An aspartate on a helix of the target stood out at the binding site, where the CDR2 and CDR3 loops of the starting nanobody (VHH) converged on its carboxylate. The target was a DUF6894 domain-containing protein from Bradyrhizobium, and the site also included hydrophobic strand residues and an acidic loop. All structures and binding outcomes here came from computation, not measurement.

Target sequence: MPRYYFDLKDGNGTTPDEEGLDLRDLDAAQDEAARSLGGMAHDAVATLSGSGAEQMEIEVRDDAGPVMTVRFSFAISRNKVS

Starting nanobody: QVQLQESGGGLVQAGGSLRLSCAASERISPLYAVGWFRQGPGKEREFAAAITWYGGTTYYADSVKGRFTISRDNDKNTVYLQMNSLKPDDTAVYYCAAGRRYFFDDLGDEDSYTYWGQGTQVTVSS

The two are predicted to dock like this:
Amino acid sequence: MPRYYFDLKDGNGTTPDEEGLDLRDLDAAQDEAARSLGGMAHDAVATLSGSGAEQMEIEVRDDAGPVMTVRFSFAISRNKVS
Amino acid sequence: QVQLQESGGGLVQAGGSLRLSCAASERISPLYAVGWFRQGPGKEREFAAAITWYGGTTYYADSVKGRFTISRDNDKNTVYLQMNSLKPDDTAVYYCAAGRRYFFDDLGDEDSYTYWGQGTQVTVSS
């Protein structure tokens, strides 16, 4: 099976995935990245307060280099200050 | 391959406190959560607490909520379980576990966790 690496990119910079995961094909890697990002986004949104924005992405790599990027962005624009 | 090592177990009197540590052998990915499970004498292993590595969101079993606090130190690659107001029923082997975080994962489900420590004994005397 190909090995895929899931690097997180967010406001704090890039956190490389040094372990990786053996997955059968690119569709499986996409599902893994999207589902992982969804869970992380859920957790990040739960800590937001007031107006704000959150952006995070996972860059998926194989041994030959980058193969896809999955992005999540979220923004709250409050029209009432208090 | 991540190895998890628990420490901080021991004997304590009811009403006392202990702090468990779980040190990981490698940097824990933000894609992971770390949990504590426990198995008392003659009982099935049960969920106690979990923390997501990204965001630091915490989850607790009802039986420990308000008494136990899970936390993490990213720089030390370590998770802590502060156990206060201990009762004899808290007597168990406590296991640290780590697994990938998915949007709809049940962090109380053992099957969500891939890596497990060997456990540390906590004994609460009356």
């Amino acid at each position: 099976m190909p090995r895929y690496y899931f690097d997180l990119k967010d406001g704090n910079g890039t956190t490389p995935d040094e372990e990786g995961l053996d997955l059968r094909d690119l569709d499986a890697a996409q599902d893994e990245a999207a589902r992982s990002l969804g869970g992380m986004a859920h957790d990040a949104v739960a800590t937001l307060s007031g107006s704000g924005a959150e952006q995070m992405e996972i860059e998926v790599r194989d041994d030959a280099g980058p193969v896809m990027t999955v992005r999540f962005s979220f923004a709250i624009s409050r029209n009432k200050v208090s | 391959q991540v190895q998890l090592q628990e420490s901080g177990g021991g004997l304590v009197q009811a009403g006392g406190s202990l702090r468990l540590s779980c040190a990981a052998s490698e940097r824990i990915s933000p894609l992971y959560a770390v949990g504590w499970f426990r198995q008392g004498p003659g009982k099935e292993r049960e969920f106690a607490a979990a923390i997501t590595w990204y965001g630091g969101t915490t989850y607790y079993a009802d039986s420990v909520k308000g008494r136990f606090t899970i936390s993490r130190d990213n720089d030390k690659n370590t998770v802590y379980l502060q156990m206060n107001s201990l009762k004899p029923d808290d007597t168990a082997v406590y296991y640290c576990a780590a697994g990938r975080r998915y949007f709809f994962d049940d962090l109380g489900d053992e099957d969500s966790y891939t890596y497990w420590g060997q456990g540390t004994q906590v004994t609460v005397s009356s």

Residues were numbered sequentially along each chain, not by an antibody scheme. At the outset, that aspartate, target Asp43, formed hydrogen bonds with binder Thr52 and Tyr59 and a salt bridge with binder Arg101. Each variant was made from the incumbent, the best design so far, and compared with it.

Leu31His, in CDR1, had a positive predicted effect and became the incumbent. The leucine had rested against target Met40. The histidine kept that contact, added packing against target Phe6 and formed a hydrogen bond with the Phe6 backbone. The imidazole probably suited this spot because it could lie against hydrophobic side chains while also pairing with a polar main-chain group.

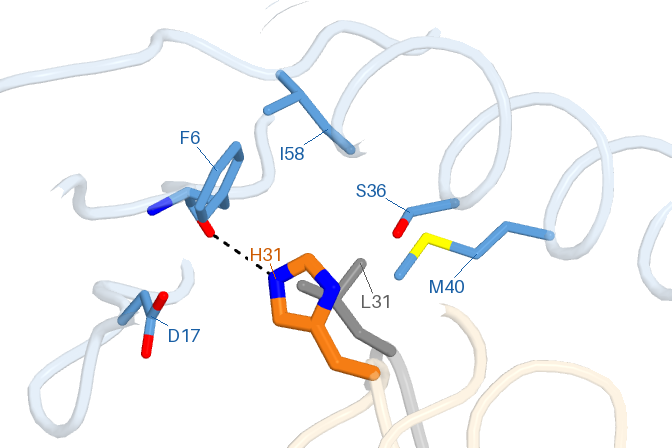
Leu31His, with the old side chain in gray, the new one in orange, and target residues including Phe6, Ser36 and Met40 in blue. Dashes in these pictures mark polar contacts in a single prediction; the text counts only contacts that most of the models share.

For Gly55Pro, in CDR2, the predicted effect was negative, and the glycine was retained. It had only grazed target Asp43 and Thr47, whereas the proline packed against Asp43. However, binder Thr52 lost its hydrogen bond and packing with Asp43, and binder Tyr115 lost its hydrogen bond to target Glu19. The rigid ring may have disturbed how the loop sat on the helix.

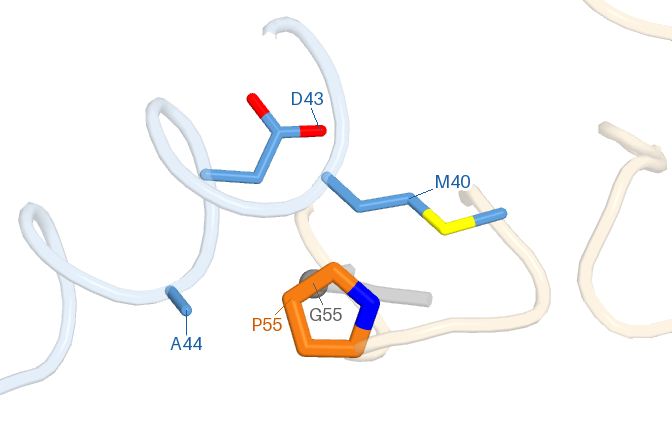
Gly55Pro beside target Met40, Asp43 and Ala44.

Tyr32Val, in CDR1, gave a negative predicted effect and was discarded. The tyrosine had formed a hydrogen bond with target Glu19 in the acidic loop, while the valine made no stable contact, presumably because it was short and lacked a hydroxyl. Binder Thr52 also lost its hydrogen bond to target Asp43. New packing of binder His31 against target Ile58, and of binder Thr57 against target Thr47, did not compensate.

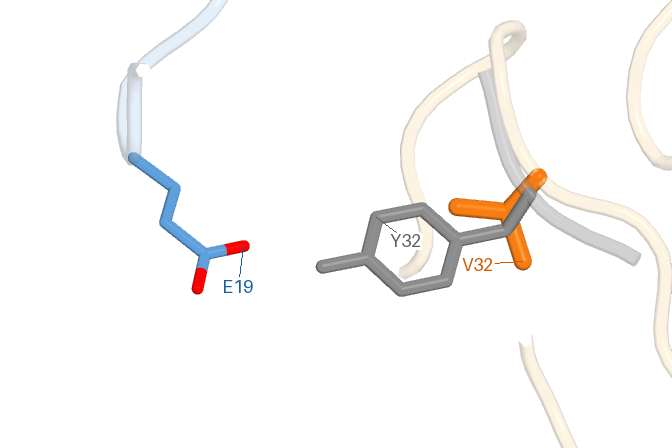
Tyr32Val opposite target Glu19.

The predicted effect of Tyr32Ser + Tyr54Asp was strongly negative, leaving the incumbent in place. Binder Tyr32 had bonded to target Glu19, and Tyr54, in CDR2, had covered target Leu8, Met40 and Met56 while hydrogen bonding to Asp10. The variant could not be placed reliably on the target, so its contacts were unknown and the loss could not be divided between the substitutions.

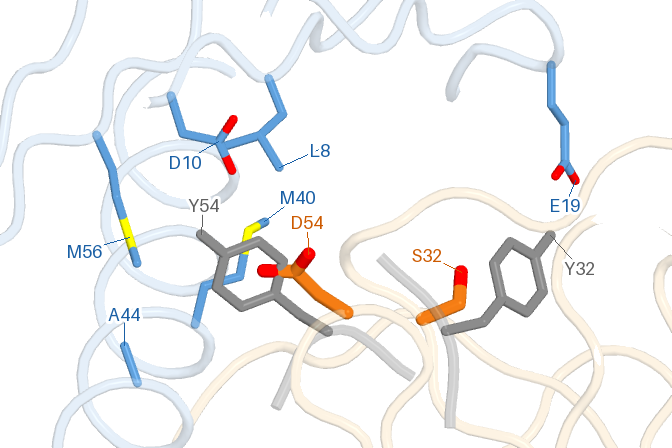
Tyr32Ser + Tyr54Asp with target Leu8, Asp10, Glu19, Met40 and Met56.

Pro30Leu, in CDR1, was negative in its predicted effect and was not kept. The proline had lain against target Leu8 and Thr15. The leucine held only Thr15, although binder Tyr32 gained packing against target Glu19. The compact proline ring apparently fitted this surface, or shaped the loop, in a way that a larger hydrophobic side chain did not.

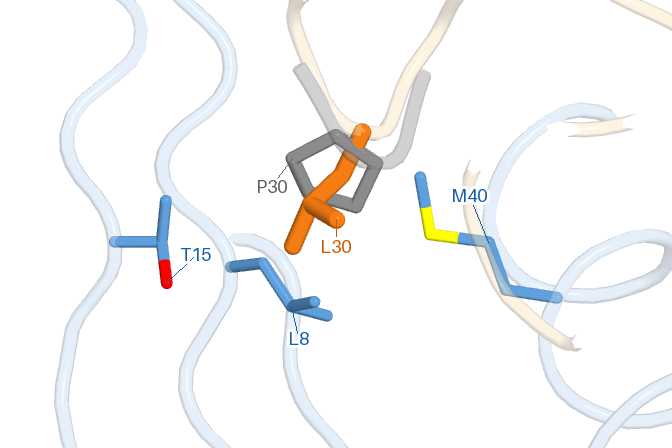
Pro30Leu near target Leu8, Thr15 and Met40.

With Arg101Tyr, in CDR3, the predicted effect was positive, and the substitution joined His31 in the incumbent. The arginine's salt bridge with target Asp43 gave way to a hydrogen bond from the tyrosine, which also packed against target Gly39 and Asp43. Elsewhere, binder Tyr54 gained packing against target Asp10. A glycine leaves the surface of a helix open to a flat ring, and that fit, with a polar link to Asp43 preserved, plausibly outweighed the lost charge pair.

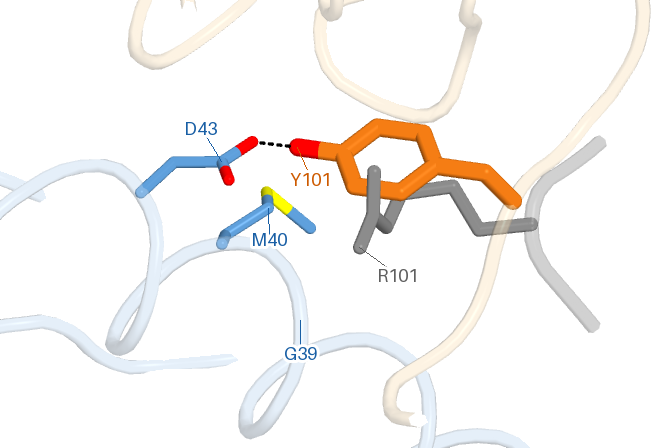
Arg101Tyr alongside target Gly39, Met40 and Asp43.

Tyr54Asp alone produced a strongly negative predicted effect and was rejected. The tyrosine had packed against target Leu8, Asp10, Met40 and Met56 and formed a hydrogen bond with Asp10. No dependable model of the complex emerged for the aspartate. A likely explanation was that it removed the ring from a hydrophobic patch and placed a negative charge near target Asp10. This substitution might therefore have sufficed to cause the earlier loss with Tyr32Ser + Tyr54Asp.

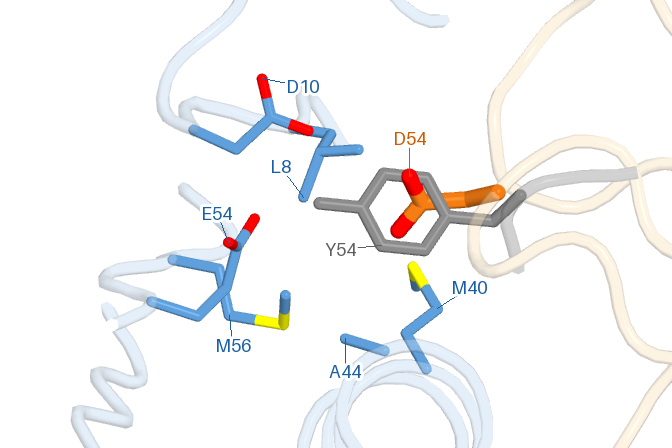
Tyr54Asp among target residues including Leu8, Asp10, Met40 and Met56.

Pro30Gly + Tyr115Phe had a large negative predicted effect, and neither substitution was carried forward. The glycine gave up the proline's packing against target Leu8 and Thr15 and merely brushed Met40. In CDR3, the phenylalanine lacked the hydroxyl needed to bond to target Glu19. Binder Glu26 came close to the like charges of target Glu18 and Glu19. Also lost were the incumbent's salt bridge from Arg100 to target Glu19, its Tyr54 packing against target Asp10, and its main-chain hydrogen bond from Phe103 to target Arg35. These scattered changes suggested a shifted interface, attributable to neither substitution alone.

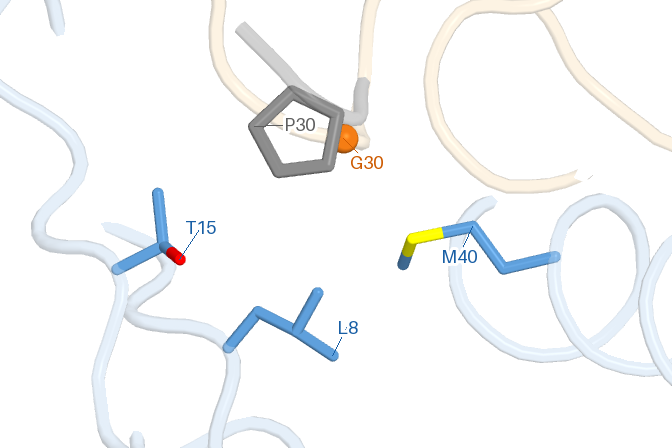
Pro30Gly with target Leu8, Thr15 and Met40.

For Pro30Gly + His31Thr, the predicted effect was strongly negative, so the incumbent stood. Binder Pro30 had contacted target Leu8 and Thr15. Binder His31 had packed against target Phe6 and Met40, with hydrogen bonds to the Phe6 backbone and, in this incumbent, to target Ser36. The variant had no reliably predicted binding arrangement. A more flexible loop and a shorter side chain may both have contributed, but their effects were not separable.

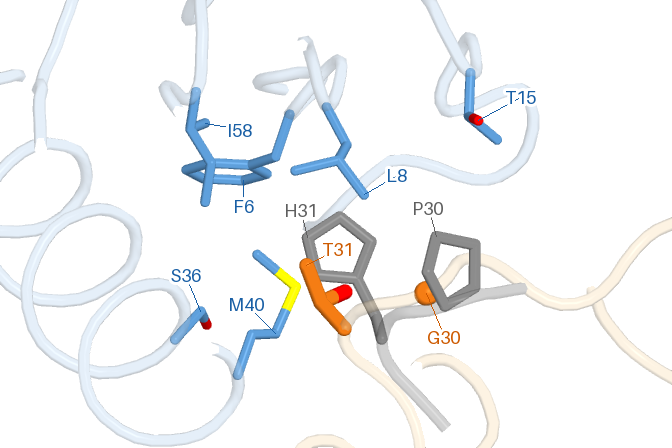
Pro30Gly + His31Thr facing target Phe6, Leu8, Thr15, Ser36 and Met40.

Phe103Gln, in CDR3, was about neutral in its predicted effect and did not displace the incumbent. The phenylalanine had lain along target Gly38, Gly39 and His42, with a main-chain hydrogen bond to Arg35. The glutamine made no lasting contact, while binder Gly55 gained a backbone hydrogen bond to target Asp43. Either that bond offset the loss, or the phenylalanine contributed less than its contacts suggested.

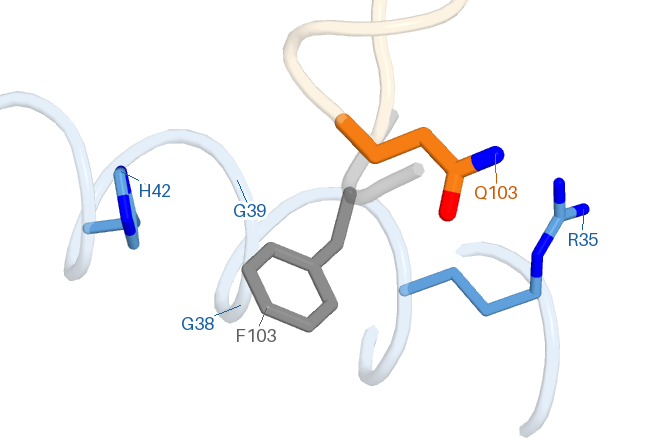
Phe103Gln beside target Arg35, Gly38, Gly39 and His42.

His31Phe brought a strongly negative predicted effect, and the histidine stayed. The phenylalanine packed against target Phe6, Ser36, Met40 and Ile58, but could not reproduce the hydrogen bonds to Ser36 and the Phe6 backbone. In CDR3, binder Arg100 switched its salt bridge from target Glu19 to Glu32, Tyr101 lost its packing against target Gly39, and Phe103 lost its bond to target Arg35. Broader hydrophobic contact seemed a poor replacement for the polar interactions of the imidazole.

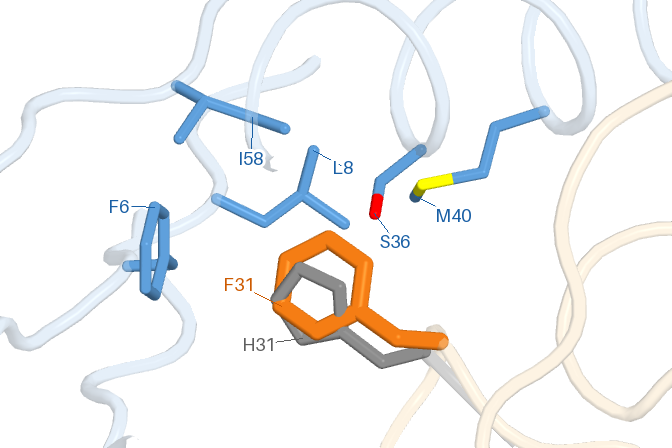
His31Phe among target Phe6, Leu8, Ser36, Met40 and Ile58.

The pair His31Gln + Phe103Gln had a negative predicted effect and was set aside. Binder Gln31 kept the hydrogen bond to the target Phe6 backbone and the contact with Met40, but lost the Phe6 packing and the Ser36 bond. Binder Gln103 again made no stable contact. Binder Gly55 gained a backbone bond to target Asp43, and at target Glu19 the binder gained packing from Tyr115 but lost the Arg100 salt bridge. Because Phe103Gln alone had been neutral, His31Gln was the likelier cause, suggesting that the ring mattered as well as the polarity.

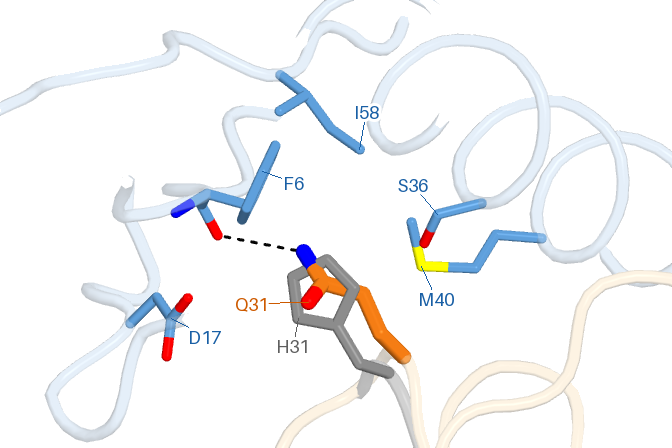
His31Gln with target residues including Phe6, Ser36 and Met40.

The predicted effect of Tyr102Phe, in CDR3, was large and negative, and the tyrosine was kept. It had formed a hydrogen bond with target Glu32 and packed against Glu32, Arg35 and Ser36. The phenylalanine retained only the packing against Glu32 and Arg35. Binder His31 also lost its bond to target Ser36, and binder Thr52 and Tyr54 lost packing against target Asp43 and Asp10, respectively. Since only a hydroxyl had been removed, its bond to the glutamate probably helped to position the wider interface.

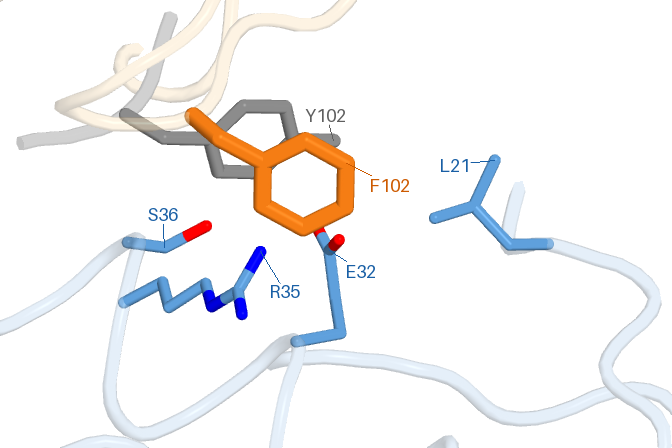
Tyr102Phe next to target Leu21, Glu32, Arg35 and Ser36.

Gly55Arg + Phe104Arg showed a positive predicted effect, and both substitutions entered the incumbent. Where the glycine had hardly reached the target, binder Arg55 packed against target Asp43 and Ala44, made a backbone hydrogen bond to Asp43 and formed a salt bridge with target Glu54. Position 104, in CDR3, had no persistent target contact before or after, and neighboring Phe103 lost its packing against target Gly39 and His42. The new contacts offered a plausible reason for the gain, but neither substitution was tested alone, so the credit belonged to the pair.

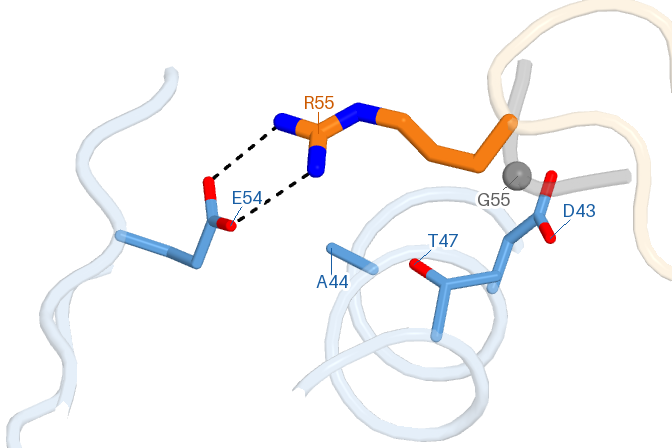
Gly55Arg with target Asp43, Ala44, Thr47 and Glu54.

Arg27Leu, in CDR1, had an essentially neutral predicted effect and was not adopted. Neither side chain engaged the target consistently, which probably explained why exchanging a charged residue for a hydrophobic one mattered so little.

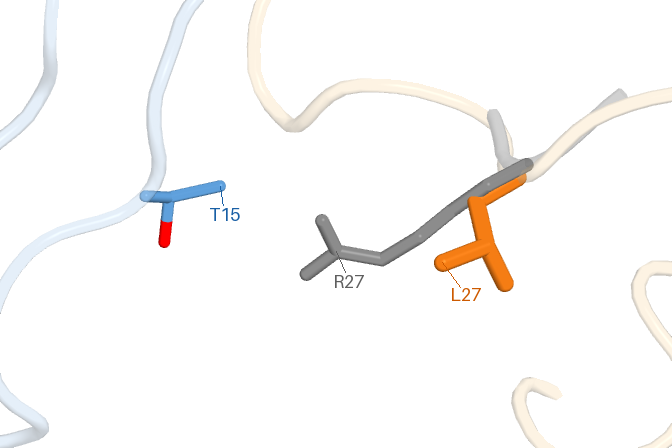
Arg27Leu shown with target Thr15.

For Tyr54Phe + Arg55Ile, the predicted effect was strongly negative, and the incumbent was unchanged. Binder Phe54 still lay against target Leu8, Asp10 and Met56, but lost the Asp10 hydrogen bond and the Met40 contact. Binder Ile55 kept the packing against target Asp43 and Ala44, without the backbone bond to Asp43 or the salt bridge to Glu54. Binder Thr52 also lost its packing and Thr57 its hydrogen bond at target Asp43, and binder Tyr101 came away from target Gly39. Removing polar partners from the target's carboxylates was the likely cost, although each substitution's share was unresolved.

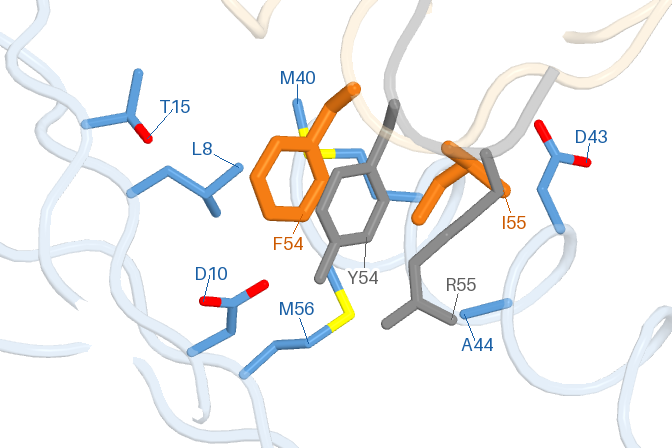
Tyr54Phe + Arg55Ile near target Leu8, Asp10, Met40, Asp43, Ala44 and Met56.

Pro30Asp yielded a negative predicted effect, so the proline remained. In place of its packing against target Leu8 and Thr15, the aspartate made only glancing contact with those residues and with Met40. A carboxylate was presumably ill suited to this largely nonpolar patch, and like the leucine it lacked the proline's compact ring.

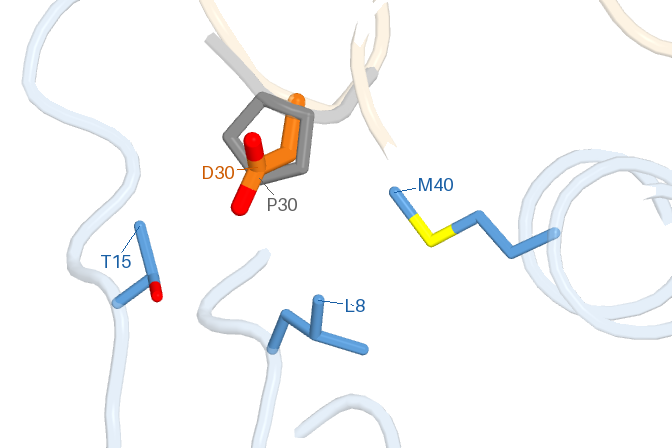
Pro30Asp beside target Leu8, Thr15 and Met40.

The best design overall carried Leu31His + Gly55Arg + Arg101Tyr + Phe104Arg. Relative to the starting nanobody, the combined predicted effect was strongly positive, and the interface was modelled with confidence.

Final nanobody: QVQLQESGGGLVQAGGSLRLSCAASERISPHYAVGWFRQGPGKEREFAAAITWYRGTTYYADSVKGRFTISRDNDKNTVYLQMNSLKPDDTAVYYCAAGRYYFRDDLGDEDSYTYWGQGTQVTVSS

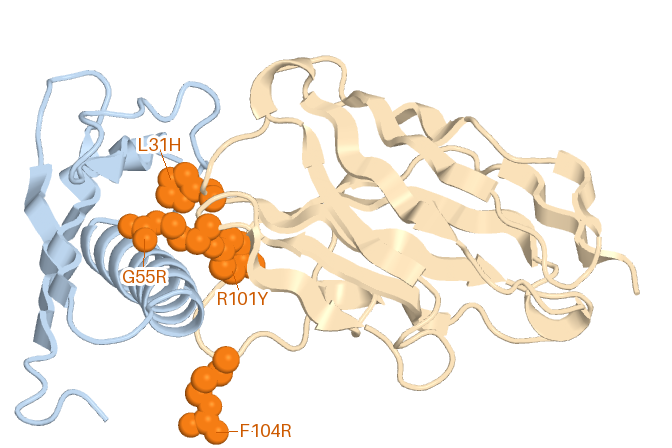
The whole final complex, with the target in pale blue, the binder in pale orange and the side chains that differ from the start as orange spheres.

Taken together, the predictions favored rings that could both pack and form hydrogen bonds. Binder His31 served this role at target Phe6, Ser36 and Met40, and binder Tyr54 did so at target Asp10 and the Leu8, Met40 and Met56 patch. Along the helix, binder Tyr101 met target Gly39 and Asp43, and binder Tyr102 met target Glu32. A compact proline was preferred at binder position 30, against target Leu8 and Thr15. The favored design also supplied hydroxyl or basic partners around the acidic residues: binder Tyr32, Arg100 and Tyr115 at target Glu19, binder Thr52 and Thr57 at target Asp43, and binder Arg55, introduced together with Arg104, at target Glu54. Binder positions 27 and 103 each tolerated the one replacement tried.

The predictions disfavored aspartate at binder positions 30 and 54, leucine at 30 and proline at 55. They also weighed against trading a hydrogen-bonding side chain for a purely hydrophobic one at binder positions 31, 32 and 102, even where most of the packing survived.